Editing a nanobody against a Lewinellaceae outer membrane beta-barrel protein

The target, an outer membrane beta-barrel protein from Lewinellaceae or possibly one domain of it: MYTLRNLFFLLLFAGFSSTAAAQLSVGGGIAYGFEAEEIGINVRGVYAFNETIAAQAGFIYYLVEDGLTLNEINLNGNYVFVDSGAGTKVYALAGLNFTTVGVDLGQFGSASTTETGLNVGAGAKFGLGGSASLFGEVRYVISDFDGLVAGVGVLFDL

The starting nanobody: QVQLVESGGGLVQAGGSLRLSCAASGYTHGINSMGWFRQAPGKEREGVAAMVTFVPITLYADSVKGRFTISRDKGKNTVYLQMDSLKPEDTATYYCAAGPVRLDPDSNLHWGQGTQVTVSS

Backbone model:
């Protein structure tokens, strides 16, 4: 007969191993900054701690005029509050935004500045079968240059 | 179309001060930088000071750093150049310019008519 303690430890190991098996996704897509009125290229990584909670880190490079550089670094936590089972999840997000504006003023030289802000928003993920998923996301950046950012793209489980 | 009108030029003694103004009127879409250039007789037009319209970034030519200050009154669409500690070598026609972020004279910039600054010794 197995003791209750031994069964408990076996279940903990099985549960821990199961939750660690599929934790990282990478991908990217297109973003749109509503205040800047510009399209950006997004790349991101998403680390799922479990079925409900994930961390994401992302970078956006905006397609702007010559002499201007506009990019973002985003560090967010995701909380899944809808999970419909067919690979469809809806999540809330919150985190940090670092937006960098660089300018080249020609003969006058160049300069840059970075603004720190807060992200709040929501998104959805739709499984495509296999390791791929679609995502759609909308967030509001709370900063001196506050605004909405929307994004869509593809994630691949590793 | 953007129209730029400079004012505030004149004759001043060395060590004195002047304040130049540049009033912008008309359609300002796509104006992401503004600046001041100057041209002395027989010389190339050179940059003096520039600013970005959507972030607090200003840049100056080395010859005027610490003496000249560029600023903006967004409510009046007016850019200023405060010129202090003026030297005879600051004598030139001063031009306001506006355009894209890269503020190069060979670009499609909007130019004012110019205002004369003369610094006597």
């Amino acid at each position: 007969m197995y003791t209750l303690r031994n069964l408990f430890f076996l279940l903990l190991f099985a549960g821990f191993s199961s939750t660690a098996a599929a934790q990282l996704s990478v991908g990217g897509g297109i973003a749109y900054g509503f205040e800047a009125e510009e399209i950006g290229i997004n790349v991101r990584g998403v680390y799922a701690f479990n079925e409900t909670i994930a961390a994401q880190a992302g970078f956006i490079y905006y397609l702007v005029e010559d002499g201007l550089t506009l990019n973002e670094i985003n560090l967010n936590g995701n909380y899944v509050f809808v999970d419909s089972g067919a690979g469809t999840k809806v999540y809330a997000l919150a985190g940090l935004n670092f937006t960098t504006v660089g300018v080249d003023l020609g003969q006058f030289g160049s300069a840059s500045t970075t603004e720190t802000g807060l992200n709040v928003g929501a998104g959805a993920k739709f499984g495509l079968g296999g390791s791929a998923s679609l995502f759609g996301e909308v967030r509001y950046v709370i900063s001196d240059f506050d605004g909405l950012v929307a994004g869509v793209g593809v994630l691949f489980d590793l | 179309q953007v129209q730029l009108v400079e004012s505030g030029g004149g004759l001043v003694q060395a060590g004195g001060s002047l304040r130049l103004s540049c009033a912008a009127s008309g359609y300002t879409h796509g104006i992401n930088s503004m600046g001041w250039f100057r041209q002395a007789p027989g010389k190339e037009r050179e940059g003096v000071a520039a600013m970005v319209t959507f972030v607090p970034i200003t840049l100056y030519a080395d010859s005027v750093k610490g003496r000249f200050t560029i600023s903006r009154d967004k409510g009046k669409n007016t850019v200023y150049l405060q010129m202090d500690s003026l030297k005879p070598e600051d004598t030139a026609t001063y031009y306001c310019a506006a355009g894209p972020v890269r503020l190069d004279p060979d670009s499609n910039l909007h130019w004012g008519q110019g205002t004369q600054v003369t610094v006597s010794s």

The site combines a greasy patch on the target (L68, V101, V103, L105, F108 and F145) with acidic residues such as E65, D66 and D104. The binder's CDR2 covers the patch with A50, V52, F54, V55, I57 and L59, helped at target F108 by framework F37 and CDR3 L103. Binder R102 forms salt bridges to target D66 and D104, while binder N32 and the backbone of binder V101 hydrogen-bond to target E65.

All structures and outcomes here are computed, not measured, so any effect on binding may be mistaken. Each mutant is made from and compared with the template, the best design so far. Numbering runs sequentially along each chain and follows no antibody scheme.

1. V52->T, V55->A and P105->L together leave the predicted stability of the complex about the same. In CDR2, the more polar T52 keeps target V103 but loses L105, and the shorter A55 keeps target F145 but loses V101. Binder L105 only grazes target Q107, as the proline did. New contacts, including one from binder F54 to target V103, may offset the losses. The starting design remains the template.

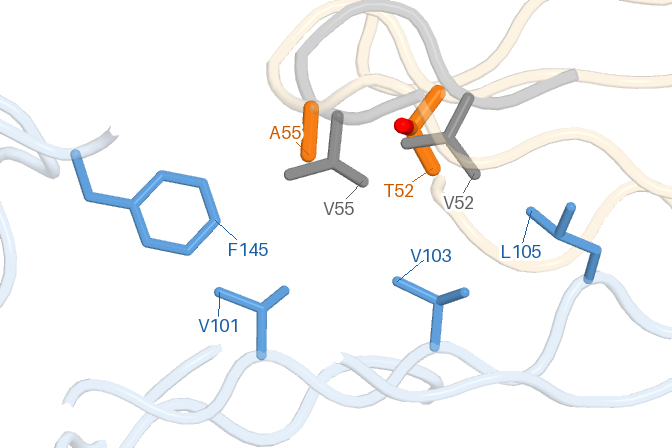
V52->T and V55->A near target V101, V103, L105 and F145, with old side chains gray, new ones orange and target residues blue. In every panel, a dashed line is a polar contact in that particular model; only those that persist from model to model count as bonds in the text.

2. N108->Y makes no appreciable difference to predicted stability. Neither side chain at this CDR3 position holds a lasting contact with the target, so the ring appears to have nothing to work against. The edit is not kept.

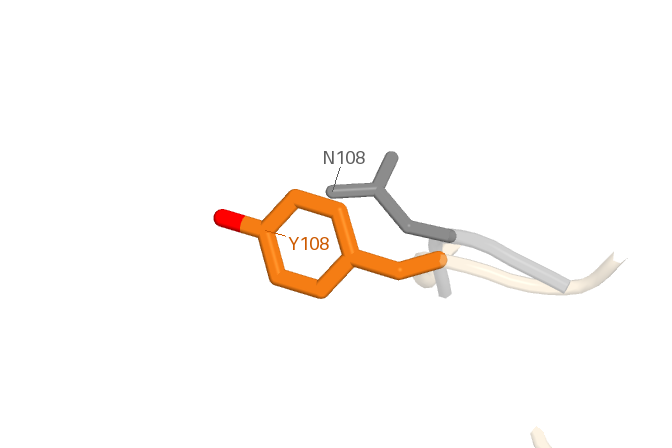
N108->Y, with no target residue near enough to draw.

3. Combining V55->A, P100->K and N108->Y is predicted to destabilize the complex. In CDR3, K100 makes a salt bridge to target E65, which the proline only brushed, while A55 loses target F145 and Y108 stays off the interface. The pose also shifts, taking binder F37 off target F108 and binder V52 off target V103 and L105. The lost hydrophobic contact plausibly outweighs the new charge pair, and the template stands.

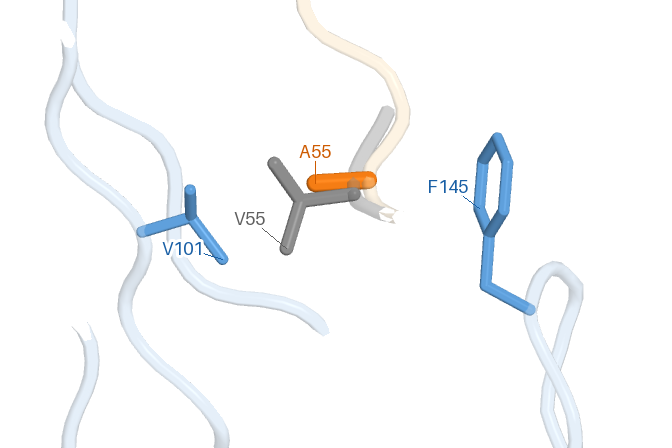
V55->A near target V101 and F145, with the old binder laid onto the new pose.

4. With H29->S, the complex is predicted to be about as stable as before. This CDR1 position has no steady partner on the target as either histidine or serine, and the template is unchanged.

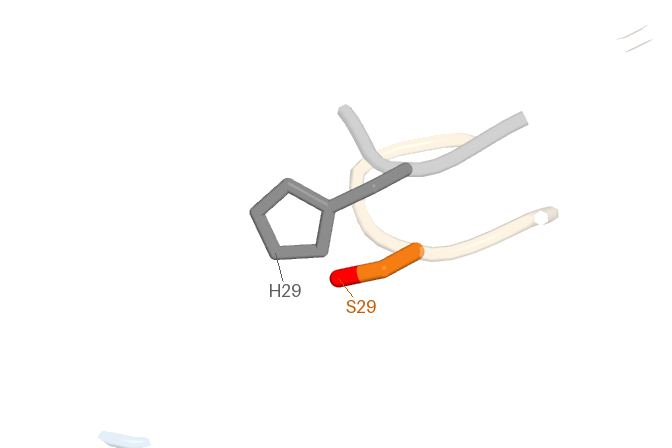
H29->S, with no target residue within drawing range.

5. A50->E, R102->K and L103->R are together predicted to destabilize the complex severely. The mutant cannot be placed reliably, so only the old contacts offer clues. Binder A50 and L103 both lie against target F108, and surrounding that ring with charges is probably costly. Lysine keeps the charge that binder R102 offered to target D66 and D104, so it seems the milder edit, though none is tested alone. All are discarded.

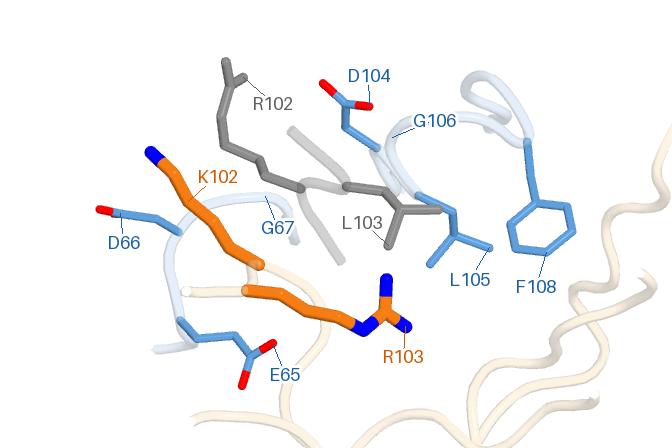
R102->K and L103->R near target D66, D104, L105 and F108.

6. The mutant carrying V55->A, P100->K and N108->E is predicted neither to stabilize nor to destabilize the complex. A55 retains target F145 but not V101, K100 only skims target E65, and E108 has no stable partner. Binder N32 and V101 lose their hydrogen bonds to target E65, while binder L103 gains a backbone bond to target Q107. Only position 108 differs from mutant 3, and its contacts do not explain the different outcome. The template stays.

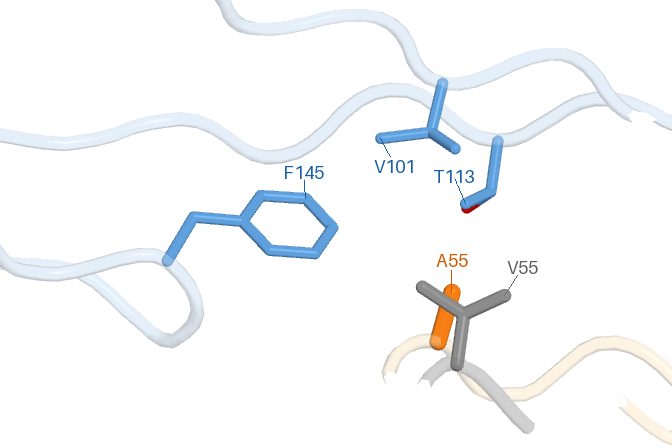
V55->A beside target V101, T113 and F145.

7. P100->K on its own leaves predicted stability essentially unchanged. The lysine sits near target E65 without forming a salt bridge. Again the binder's hydrogen bonds to that glutamate disappear and its L103 gains one to target Q107, which looks like an even trade. The edit is not carried forward.

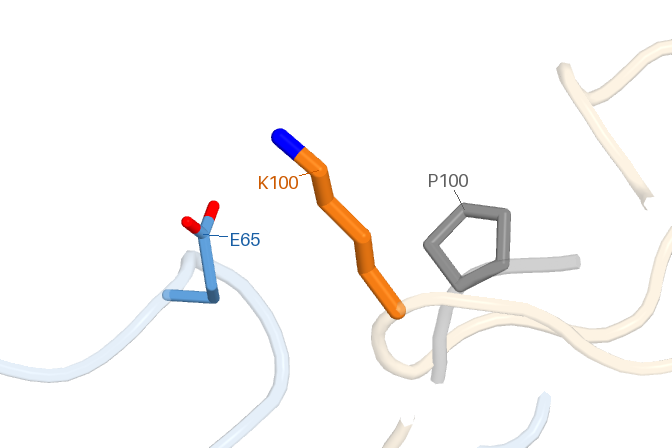
P100->K next to target E65.

8. F54->Y is predicted to destabilize the complex. The tyrosine keeps the phenylalanine's contact with target L68 and also reaches A36, but binder V52 slips off target L105. The only chemical difference is a hydroxyl, and it finds no hydrogen-bond partner on the target. It may be costly to bury or may nudge CDR2 out of place. The template keeps F54.

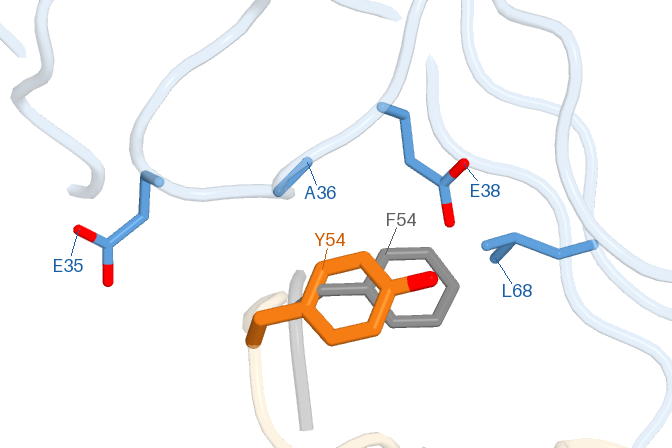
F54->Y among target E35, A36, E38 and L68, with the old binder laid onto the new pose.

9. For R102->N, the prediction is little change in stability. The arginine's salt bridges to target D66 and D104 are gone, and the asparagine only brushes target D104 and G106. Perhaps those charge pairs are worth little once the competition from water is counted, or new contacts such as binder L59 against target A111 compensate. The template retains its arginine.

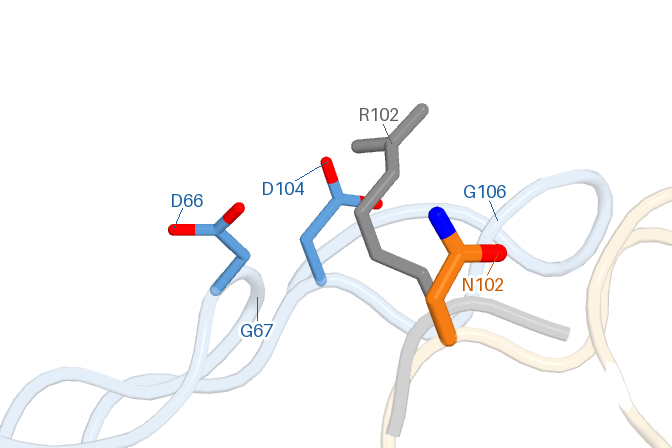
R102->N near target D66, G67, D104 and G106.

10. N32->K, V55->A and N108->Y together are predicted to stabilize the complex. Where N32 hydrogen-bonded to target E65, the longer, positive K32 forms salt bridges to E38 and E65 and a hydrogen bond to the backbone of A36. Binder H29 and G30 now engage target E37, and binder F54 reaches target E35, although binder V52 loses target L105. A55 touches target V101 and F145 as the valine did, and Y108 remains off the interface. A lysine drawing CDR1 onto this acidic stretch is the likeliest explanation, but this mutant does not isolate it. All three edits enter the new template.

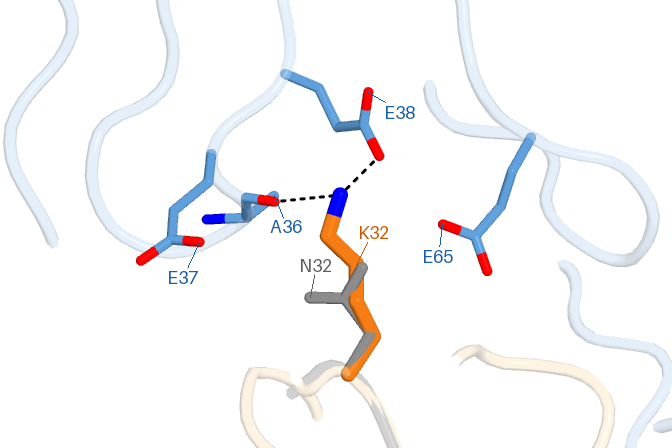
N32->K among target A36, E37, E38 and E65, with the old binder laid onto the new pose.

11. A less stable complex is predicted for P56->F, R102->S and P105->L. In CDR2, F56 meets target F145 as the proline did, and binder L105 still only grazes target Q107. S102 gives up the salt bridge to target D104 and the contact with G67, and binder K32 loses its pairing with target E65. Those losses could matter, as could freeing the backbone at two prolines. Since mutant 9 tolerated losing the arginine, blame is hard to assign. The edits are dropped.

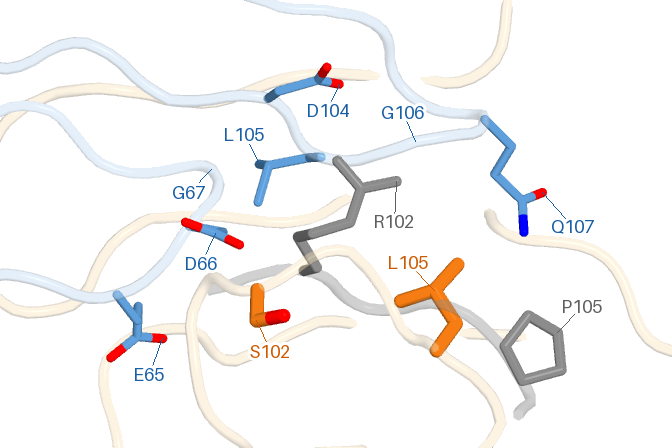
R102->S and P105->L near target E65, G67, D104 and Q107.

12. H29->S, T58->A and P105->E, taken together, are predicted to stabilize the complex. Binder H29 now lies against target E37, and serine preserves its hydrogen bond with less bulk. Position 58 in CDR2 has no steady contact before or after, and E105 loses the proline's faint touch on target Q107. Binder L103 gains a backbone hydrogen bond to Q107, but that bond also appeared in neutral mutants, so the contacts leave the gain largely unexplained. This mutant becomes the template.

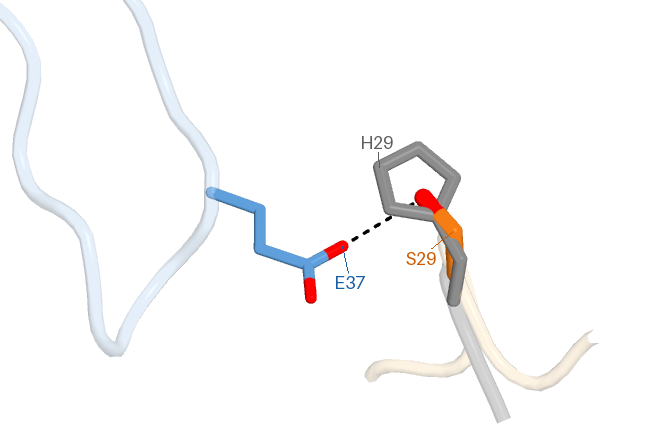
H29->S beside target E37.

13. The set F54->T, I57->V and R102->Y is predicted to destabilize the complex greatly, and it yields no dependable pose. In the template, binder F54 spans target E35, A36 and L68, binder I57 covers target V101, V103 and T113, and binder R102 pairs with target D104. Shrinking both CDR2 side chains probably leaves the hydrophobic patch poorly covered, though the tyrosine may contribute too. The template is retained.

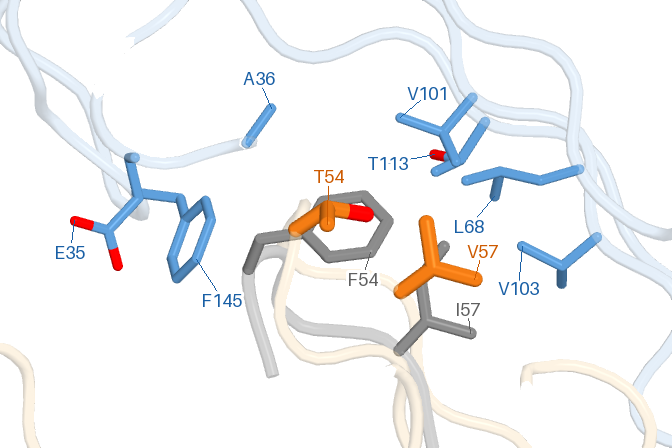
F54->T and I57->V near target A36, L68, V101, V103 and T113.

14. A large destabilization is also predicted for A50->T, V101->T and L103->I. T50 keeps target F108 and adds L105, but CDR3 loosens. Binder V101 lay against target E65, L68 and V103, with a backbone bond to E65, whereas the threonine holds no lasting contact. I103 loses the leucine's contact with target F108 and its backbone bond to Q107. Binder F37, G47 and R102 lose contacts as well. Even modest changes of polarity and branching seem able to unseat this region, and none is kept.

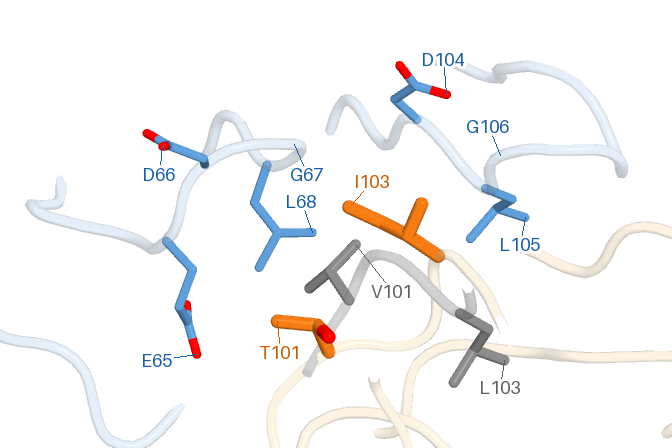
V101->T and L103->I near target E65, L68, D104 and L105.

15. K32->N, a return to the starting residue, is predicted to destabilize the complex strongly. The asparagine hydrogen-bonds to target E65 again, in place of the lysine's salt bridge to E38 and its bonds to the backbone of A36 and E37. Binder G30 releases target E37, and binder F54 leaves target E35 and A36. This single edit shows how much the template depends on K32, which apparently holds its neighbors against the acidic stretch too. The lysine stays.

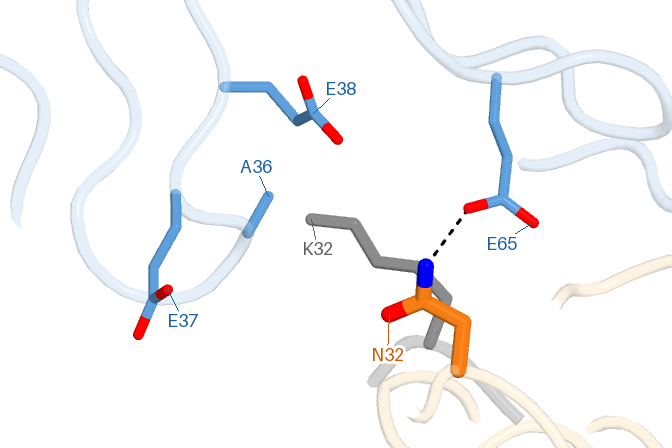
K32->N among target A36, E37, E38 and E65.

16. Making K32->N along with F54->L and P100->G is predicted to destabilize the complex heavily. No trustworthy pose emerges. Losing the lysine's hold on target A36, E37 and E38 could be enough, given mutant 15. Leucine also offers less surface than the ring that met target E35, A36 and L68, and glycine may slacken CDR3 near target E65, but those effects cannot be separated. The template is unchanged.

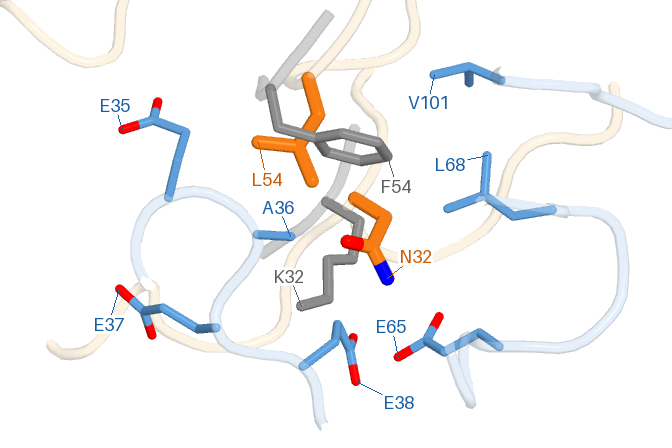
F54->L and K32->N near target E35, A36, E37, E38 and L68.

17. G99->A is predicted to stabilize the complex. Neither residue has a steady contact with the target, so the effect is presumably indirect, perhaps because the methyl group restricts the backbone at the base of CDR3. Binder F54 gains target L70 and V101, while binder G47 loses its backbone bond to target Q107 and binder V101 leaves target E65. The edit is kept.

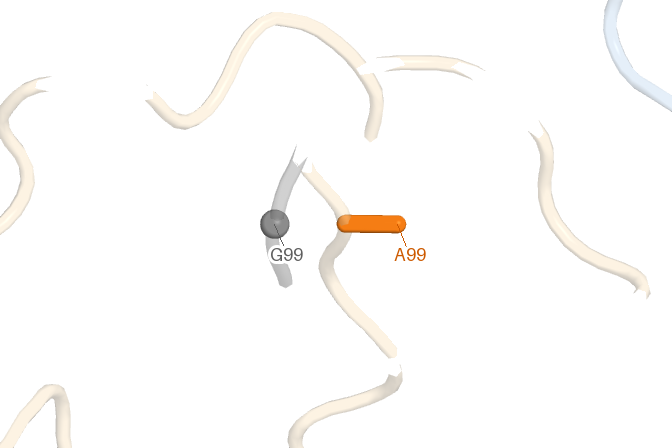
G99->A, with no target residue close enough to show.

Mutant 17 is the best design overall. It carries H29->S, N32->K, V55->A, T58->A, G99->A, P105->E and N108->Y, and its complex is predicted to be far more stable than the starting one, with a confidently modelled interface.

Its sequence: QVQLVESGGGLVQAGGSLRLSCAASGYTSGIKSMGWFRQAPGKEREGVAAMVTFAPIALYADSVKGRFTISRDKGKNTVYLQMDSLKPEDTATYYCAAAPVRLDEDSYLHWGQGTQVTVSS

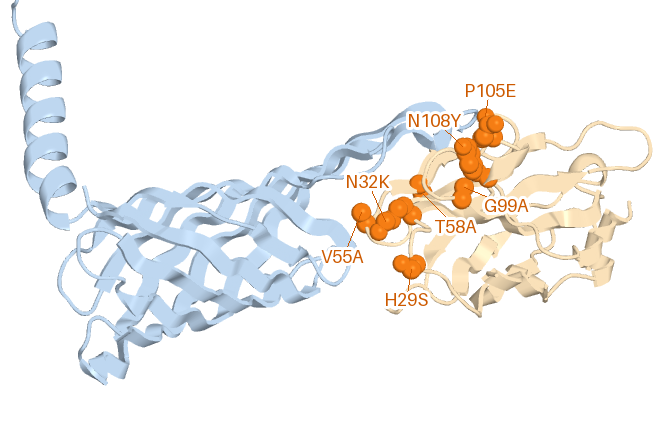
The whole final complex, with the target pale blue, the binder pale orange and side chains that differ from the start as orange spheres.

The predictions favor a binder that covers the target's hydrophobic patch and anchors itself on the acidic stretch beside it. The clearest preference is for a long, positive side chain at binder position 32, where lysine reaches target E38 and the backbone of A36. Framework R72 adds a salt bridge to target E35 in the final model.

Over the patch, the favored side chains are nonpolar. Binder F54 lies across target A36, L68, L70 and V101, and does better than tyrosine where that is tested. Binder V52 and I57 cover target V103, and binder F37, A50, L59 and L103 enclose target F108. Alanine suffices at binder position 55. In CDR3, alanine is preferred to glycine at 99, while the salt bridge from binder R102 to target D104 persists but is dispensable in the starting design.

The predictions argue against asparagine at binder position 32 and a hydroxyl on the ring at 54. On the weaker evidence of combined edits, they also disfavor charges around target F108, smaller side chains at binder 54 and 57, and changes of polarity or branching at binder 101 and 103. An extra salt bridge is not expected to help if it comes at the cost of the hydrophobic contacts.